# Fitting a minibinder to a helical surface of a MarR family protein

The binder covers a helical patch on a MarR family protein from Luteitalea, where arginines at one end give way to valine, tyrosine, glutamine and small glycines. All structures and binding effects here are computed estimates, and none has been tested by experiment.

Target sequence: MPAATRTPLGPLLITCARLLDEVAQAQVNREAGDRIARPALMRLVPFLDRNGIRPSELARRADITKQAVGQTLKACEALGLVEFAADPADGRAQLVRLTAEGEAAFRYGRSVLVYLEGQLAGVVGAAAVHDVVAGLEAMLPVLQAWTVAPPSRRPAPPAALKARRLAGVAKVTSPRR

Starting binder, 63 residues: PTPLEQANANLAQAKREFLAVDARIMRTGDVSDEPIEELTYKLGVVKGSEEKVEMVKAAIAAQ

Predicted starting complex, target first:
Amino acid sequence: MPAATRTPLGPLLITCARLLDEVAQAQVNREAGDRIARPALMRLVPFLDRNGIRPSELARRADITKQAVGQTLKACEALGLVEFAADPADGRAQLVRLTAEGEAAFRYGRSVLVYLEGQLAGVVGAAAVHDVVAGLEAMLPVLQAWTVAPPSRRPAPPAALKARRLAGVAKVTSPRR
Amino acid sequence: PTPLEQANANLAQAKREFLAVDARIMRTGDVSDEPIEELTYKLGVVKGSEEKVEMVKAAIAAQ
């Protein structure tokens, strides 16, 4: 596969994720109005449950700064989507959890994502969407492991290759076959 | 089959699959998250398949 004519995997993932999130967010905002329009809540909800979670642990799991989590949670509390309660294990700490209204807002937001995935499958083919999902699921644990134990470093290029790079991009190896 | 025939066949299949899930939900009464999510996904496939048919028609008209 000629790498020079195709967008690399990383930029493709970032661009598609941003566009899909933007489309989903616009749908939620249009249908639900401003009361539910918190894109950051959608990122937090997989880590929320009825028992509650400390905001610091939520930030860690969602890979978002504590400041951003705090801002999102205060906005969601003002809308009645989350609530705070004292941690029964440590009365000095607080837990955050979804309200019934927050659970309904989450189910709605998730339904938008599920619907859009189906719509993509209808446009581009269900097999194509399935393969993307399967590939992402396979990559996720590998990438998670690499954040803890980085992958092997790329070997240094030989000196002869360095000299040929000064001659420009015209150094073309045999077509890969 | 022609690209339009294939797109129409895919749409018909998507509609049948959606209706099968809907009928199962009605028969079982199971409105838990899993069957409802399946129904929602299948509705998306119907709508995407309709969009694909229109894209194919437009491509043919542009020839």

Residues numbered above 100 belong to the target, and the rest to the binder, whose second helix lies along the patch. Each variant is built from and compared with the reference, the best design so far, which is initially the starting binder.

## 1. Y41R + S49V

What happens when Tyr41 becomes arginine and Ser49 becomes valine?

Prediction: The variant is a far poorer predicted binder, and its position on the target is uncertain. In the reference, Tyr41 rests against target Glu117 and Gly118, while Ser49 grazes Gly122 and Val123. Arginine could in principle pair with the glutamate, but may cover the surface less well than a ring. Either replacement could be responsible.

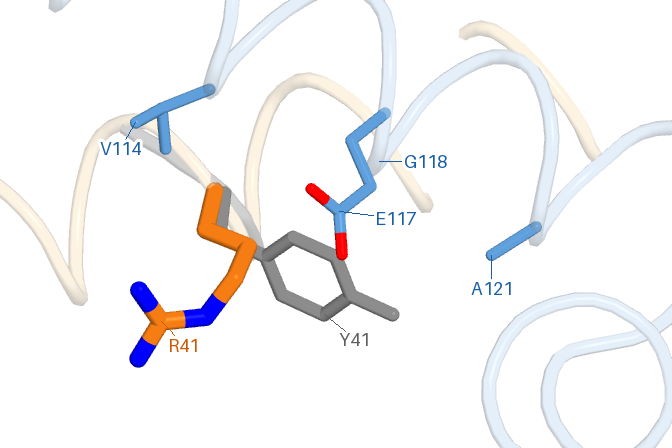
Y41R overlaid on the reference pose near target Glu117 and Gly118, with the old side chain gray, the new one orange and target residues blue. Here and below, any dashes link polar atoms that lie close in one sampled model; only those that persist from model to model count as bonds in the text.

## 2. E37D + V45A

How does the binder fare with shorter side chains at 37 and 45?

Prediction: It is a much poorer predicted binder, with no reliable docking. Glu37 forms a salt bridge with target Arg110 and touches Val114, while Val45 contacts Gly118 through both packing and a backbone hydrogen bond. Aspartate may fall short of its partners, or alanine may leave a gap over the glycine.

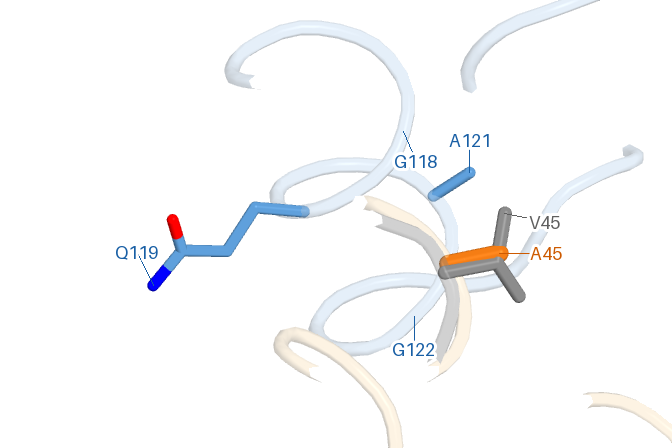
V45A superimposed on the reference pose beside target Gly118, Gln119, Ala121 and Gly122.

## 3. Y41T + K47M

What follows from threonine at 41 and methionine at 47?

Prediction: A far poorer predicted binder results, without a dependable placement. Threonine is probably too small to cover target Glu117 and Gly118 as Tyr41 does. Methionine keeps a long chain like the one Lys47 lays against target Tyr115, but lacks its polar tip. The two effects cannot be separated.

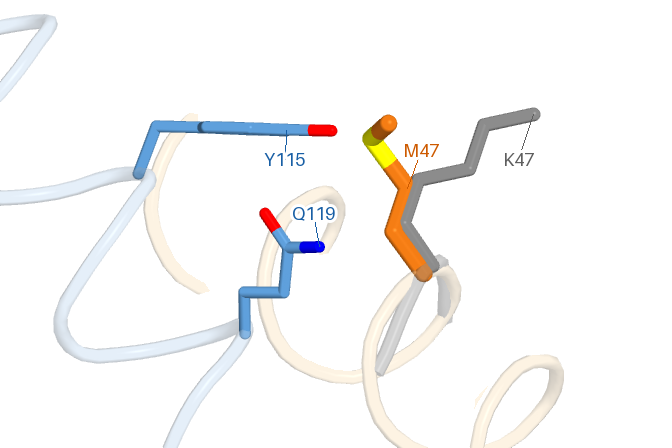
K47M near target Tyr115 and Gln119, laid over the reference pose.

## 4. E37Y + K52Q

What is the effect of trading charged Glu37 and Lys52 for tyrosine and glutamine?

Prediction: The variant is about as good a predicted binder as the reference, which stays in place. Tyr37 gives up the salt bridge but lies against target Arg110, Ser111 and Val114. Where Lys52 presses on target Val123, Gln52 only brushes it and Gly122. The ring's packing may offset these losses, and the salt bridge appears dispensable in this combination.

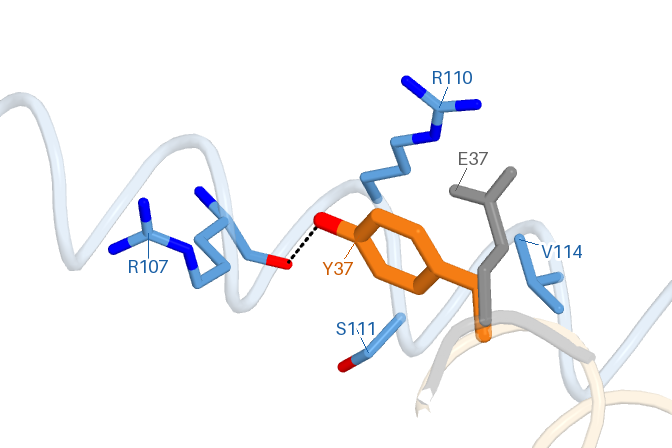
E37Y with target Arg107, Arg110, Ser111 and Val114.

## 5. Y41M + S49L

How do methionine at 41 and leucine at 49 compare with the original residues?

Prediction: Together they make a much poorer predicted binder that finds no clear seat. Flexible methionine may be an inadequate substitute for the flat ring over target Glu117 and Gly118. Leucine also adds bulk where Ser49 only skims Gly122 and Val123, so the cause is ambiguous.

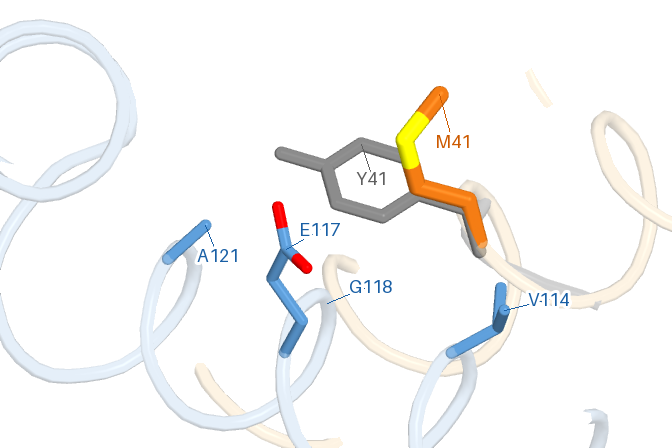
Y41M overlaid on the reference pose by target Val114, Glu117, Gly118 and Ala121.

## 6. T40D

What does aspartate do in place of Thr40?

Prediction: This replacement alone yields a far poorer predicted binder, with no trustworthy arrangement on the target. Thr40 nestles against target Val114 and Tyr115. A carboxylate would probably shed water in this largely nonpolar spot without gaining a charged partner.

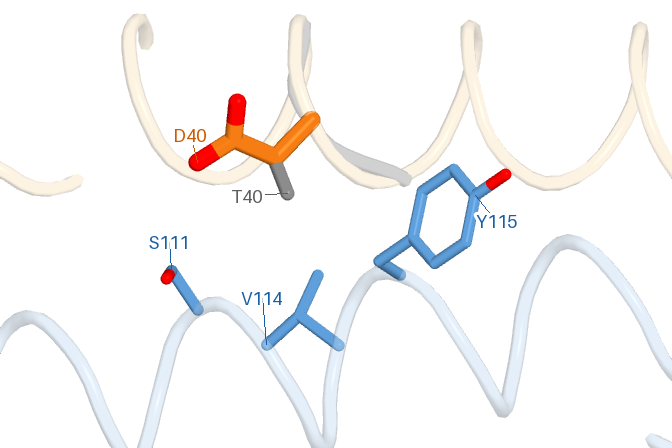
T40D in the reference pose, overlaid beside target Ser111, Val114 and Tyr115.

## 7. E37D + T40I

What if isoleucine takes position 40, alongside aspartate at 37?

Prediction: The pair gives a much poorer predicted binder whose docking is unresolved. Isoleucine is branched like threonine and chemically suits target Val114 and Tyr115, but may be too large. E37D, which shortens the reach toward target Arg110, also appears in variant 2 and could account for the loss instead.

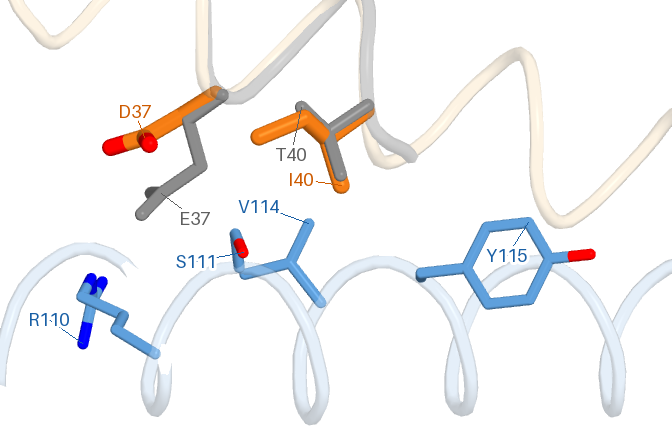
T40I + E37D laid onto the reference pose with target Arg110, Ser111, Val114 and Tyr115.

## 8. K47E

How does the design respond to glutamate in place of Lys47?

Prediction: It becomes a far poorer predicted binder and has no settled position. Lysine's chain lies against target Tyr115, and glutamate may put its carboxylate at an awkward distance from that ring. Length and charge change together, so this does not show that the site needs a positive charge.

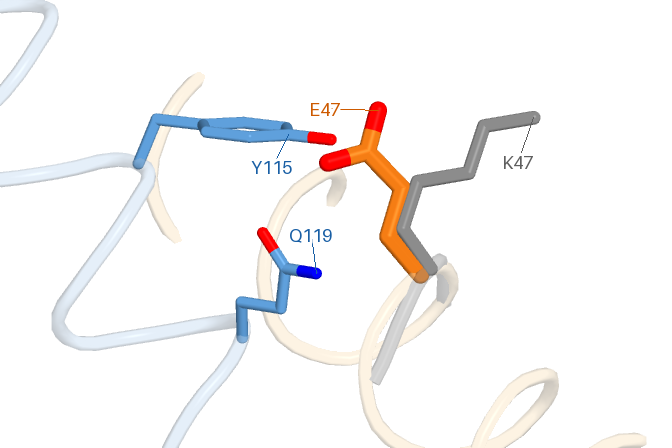
K47E superimposed on the reference pose next to target Tyr115 and Gln119.

## 9. G44N

What happens when Gly44 gains an asparagine side chain?

Prediction: The outcome is a much poorer predicted binder, with no credible placement. Gly44 comes close enough to target Gln119 for their backbones to hydrogen bond. Asparagine has the same backbone groups, but its side chain probably holds the helices apart.

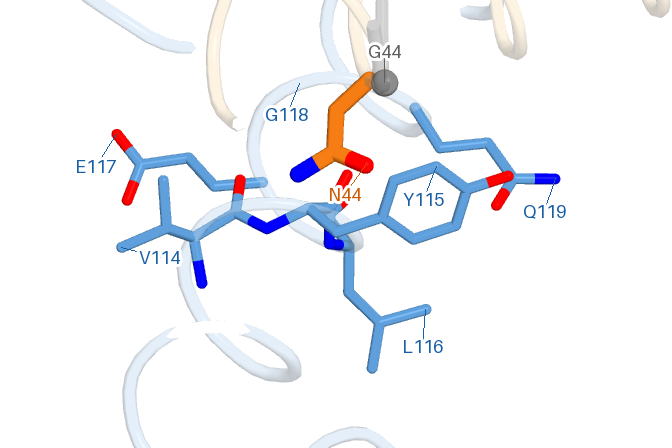
G44N overlaid on the reference pose against target Val114 through Gln119.

## 10. S49L + M55H

What comes of pairing leucine at 49 with histidine at 55?

Prediction: This is a far poorer predicted binder, and where it sits is unclear. Met55 makes a nonpolar contact with target Val123, which a stiffer, more polar histidine may not reproduce. S49L, near target Gly122, is shared with variant 5, so histidine cannot be singled out.

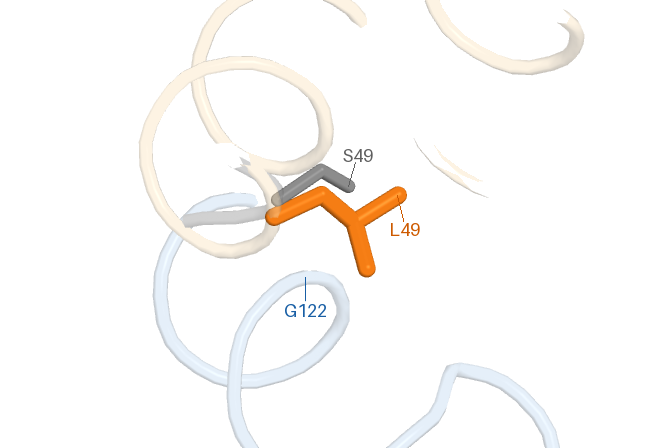
S49L beside target Gly122, laid over the reference pose.

## 11. Y41I

How does isoleucine alone perform at position 41?

Prediction: It makes a much poorer predicted binder that cannot be placed reliably. With nothing else changed, the loss belongs to this position. Hydrophobicity alone seems insufficient: target Gly118 has no side chain, leaving a flat area beside Glu117 that tyrosine's ring probably covers better.

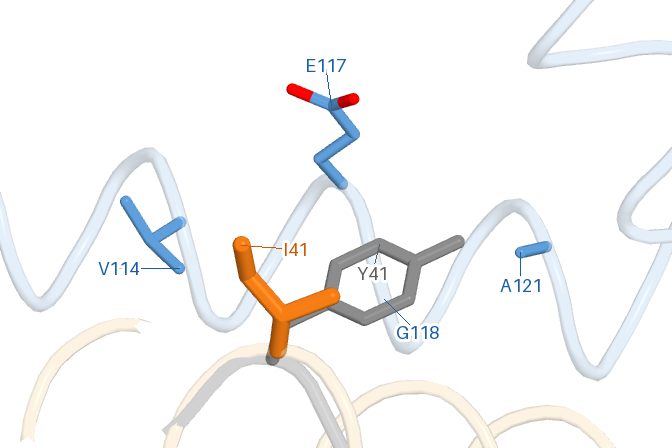
Y41I superimposed on the reference pose near target Val114, Glu117, Gly118 and Ala121.

## 12. Y41P + V45E

What do proline at 41 and glutamate at 45 bring?

Prediction: They give a far poorer predicted binder with no well-defined docking. Both original residues lie on target Gly118. Proline removes the aromatic ring and tends to bend helices, while glutamate brings a negative charge to a close contact near target Glu117. Either could be disruptive.

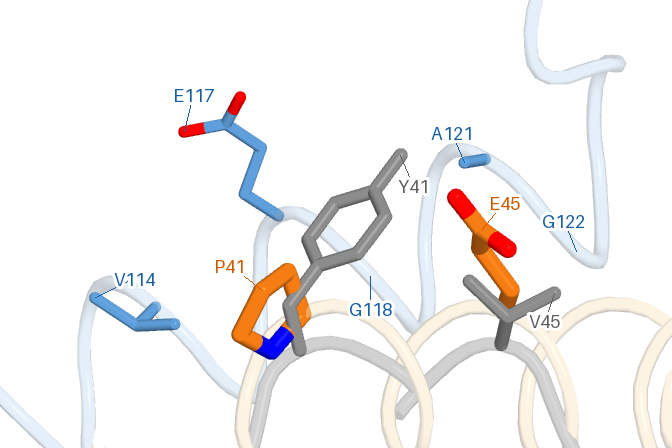
Y41P + V45E overlaid on the reference pose with target Val114, Glu117, Gly118, Ala121 and Gly122.

## 13. V45S

What is the result of changing only Val45, to serine?

Prediction: A much poorer predicted binder emerges, its placement in doubt. Serine could still offer the backbone hydrogen bond to target Gly118, but lacks the methyl groups that valine sets against it. The alanine and glutamate variants also fit a need for compact, nonpolar bulk here.

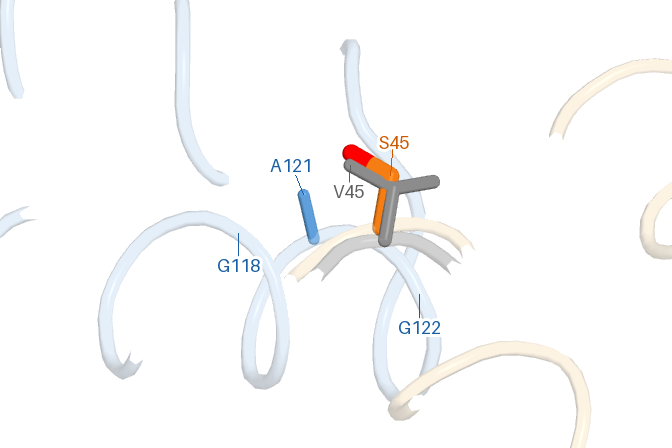
V45S laid onto the reference pose by target Gly118, Ala121 and Gly122.

## 14. G44D + K47I

How does aspartate at 44 combine with isoleucine at 47?

Prediction: The combination is a far poorer predicted binder and lacks a convincing fit to the target. Like asparagine, aspartate may crowd the backbone contact between Gly44 and target Gln119. Isoleucine changes the shape presented to target Tyr115, though its share of the loss is unknown.

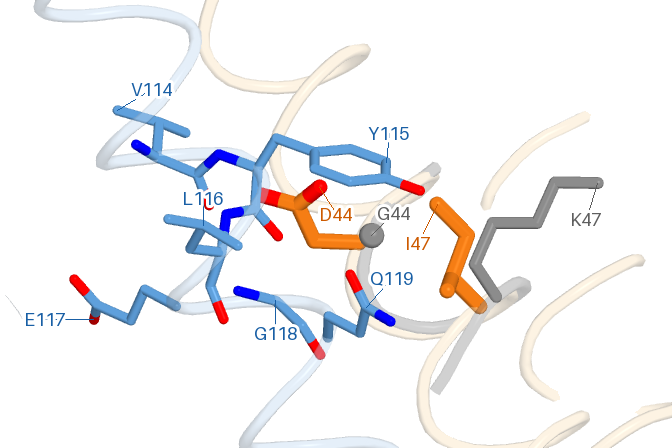
G44D + K47I superimposed on the reference pose along target Val114 through Gln119.

## 15. G48N

What does asparagine do at Gly48, one helical turn beyond Gly44?

Prediction: The variant is a much poorer predicted binder, with no firm position. Gly48 makes only glancing contact with target Gln119, Gly122 and Val123. Its value probably lies in the room it leaves, so a lightly contacting residue is not necessarily free to change.

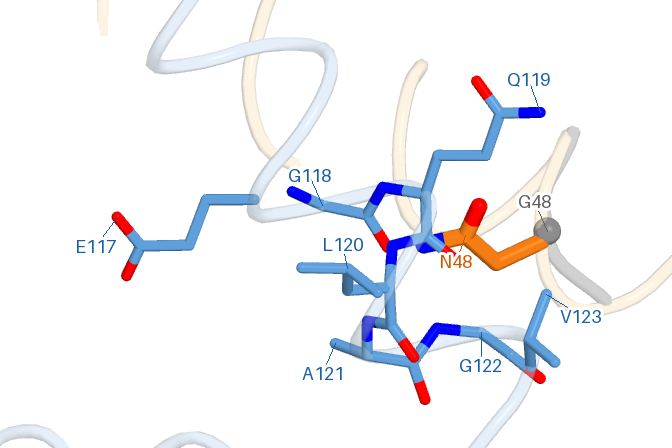
G48N overlaid on the reference pose facing target Glu117 through Val123.

## 16. E51Q

What happens when the acid of Glu51 becomes an amide?

Prediction: The variant is a better predicted binder and becomes the reference. Glu51 hydrogen bonds to target Gln119 and lies against Val123, whereas Gln51 keeps only the Val123 contact. Elsewhere, binder Glu37 gains packing against target Arg110. The local contacts do not explain the gain, although a neutral group may be easier to accommodate beside a valine.

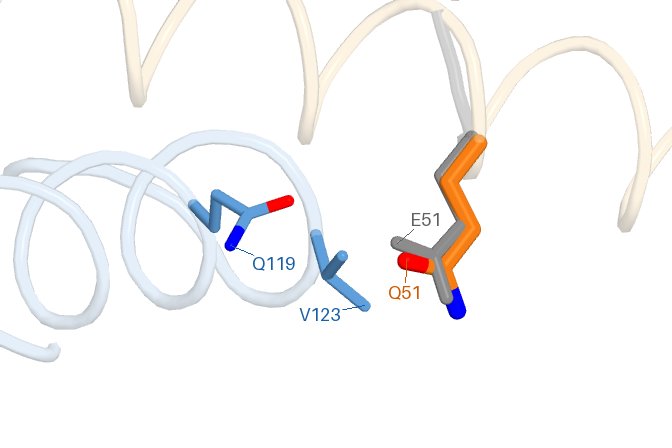
E51Q with target Gln119 and Val123.

## 17. D22K + K47D

With Gln51 in place, what is the effect of reversing the charges at 22 and 47?

Prediction: This too is a better predicted binder, and both replacements join the reference. Lys47 lies against target Tyr115 and Gln119; Asp47 loses the Gln119 contact but both touches and hydrogen bonds to Tyr115. Binder Gln51 now hydrogen bonds to Gln119. Position 22, in the first helix, has no persistent target contact with either residue.

Aspartate's short reach may suit the tyrosine better than glutamate's does in variant 8. However, that variant also lacks Gln51 and Lys22, and an indirect contribution from D22K remains possible.

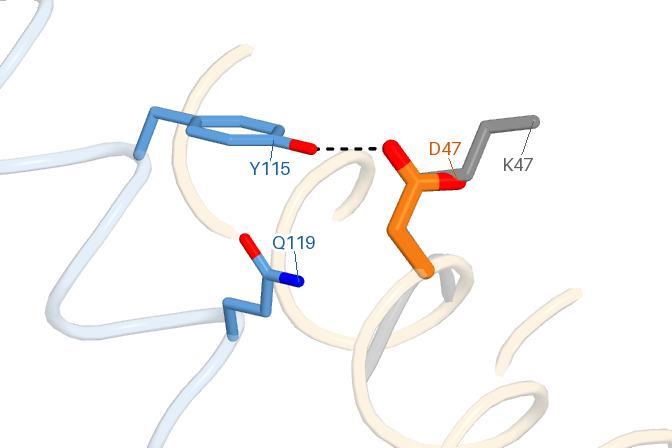
K47D with target Tyr115 and Gln119.

## 18. D33E + G44Q

How do glutamate at 33 and glutamine at 44 affect the current reference?

Prediction: They produce a far poorer predicted binder that has no dependable docking. Asp33 forms a salt bridge with target Arg107, which the longer glutamate might disturb. G44Q is the likelier cause, since every side chain tried at this close approach to target Gln119 accompanies a large loss, but it is not isolated here.

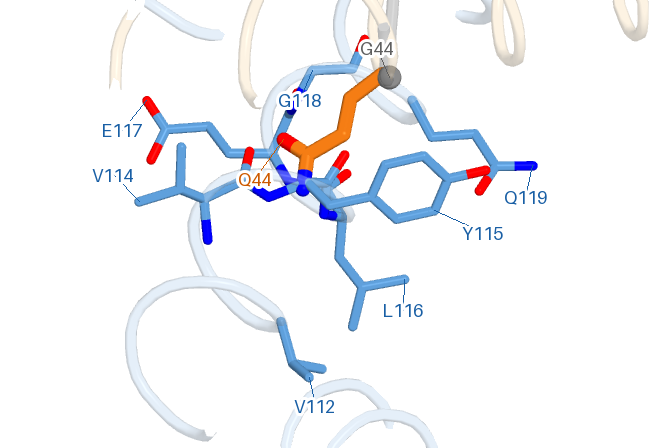
G44Q laid over the reference pose near target Val112 and Val114 through Gln119.

## 19. S49Q + Q51L

What follows from glutamine at 49 and leucine at 51?

Prediction: The variant is a poorer predicted binder, and the reference stands. Gln49 makes fuller contact with target Gly122 than serine does. Leu51 still lies against target Val123 but cannot make the side-chain hydrogen bond to Gln119, and binder Lys52 loses its contact with Val123. These losses may outweigh the added packing, though neither replacement is tested alone.

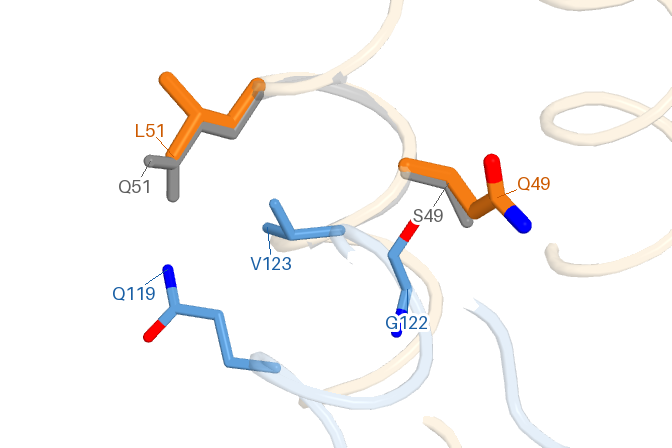
S49Q + Q51L with target Gln119, Gly122 and Val123.

## The resulting design

The best design overall is variant 17, carrying D22K + K47D + E51Q. It is a far better predicted binder than the starting design, and its interface is modelled with confidence.

Final sequence: PTPLEQANANLAQAKREFLAVKARIMRTGDVSDEPIEELTYKLGVVDGSEQKVEMVKAAIAAQ

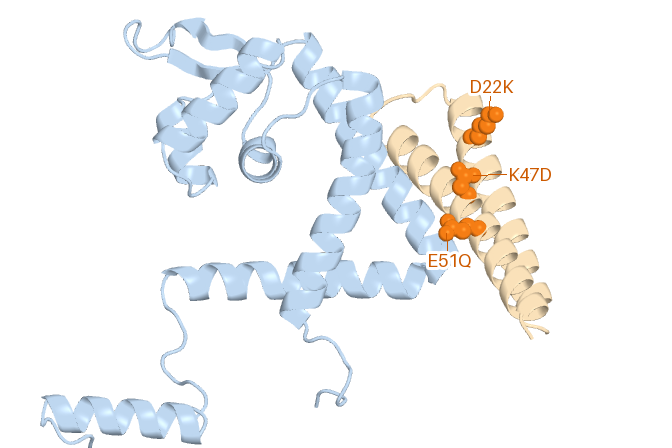
The whole final complex, with the target pale blue, the binder pale orange and the side chains that differ from the start as orange spheres.

## What this target wants from a binder

The predictions favor a helix that lies very close to the target, with glycine at binder positions 44 and 48. Around them, they favor the ring of Tyr41 over target Glu117 and Gly118, nonpolar Val45 on Gly118, and small, uncharged Thr40 against Val114 and Tyr115. Binder Leu43 also rests on Tyr115 but is never varied.

At one end, binder Asp33 and Glu37 form salt bridges with target Arg107 and Arg110, although tyrosine at 37 is tolerated alongside K52Q. Toward the other end, the favored design has short, polar Asp47 bonding to target Tyr115 and neutral Gln51 bonding to Gln119. Binder Gln51, Lys52 and Met55 together cover target Val123.

The predictions argue against adding side chains at 44 or 48, removing the ring at 41, putting aspartate at 40 or serine at 45, and using glutamate at 47 in the starting binder. Aspartate at 37, larger residues at 49, leucine at 51 and histidine at 55 also warrant caution, though each appears only with a second replacement.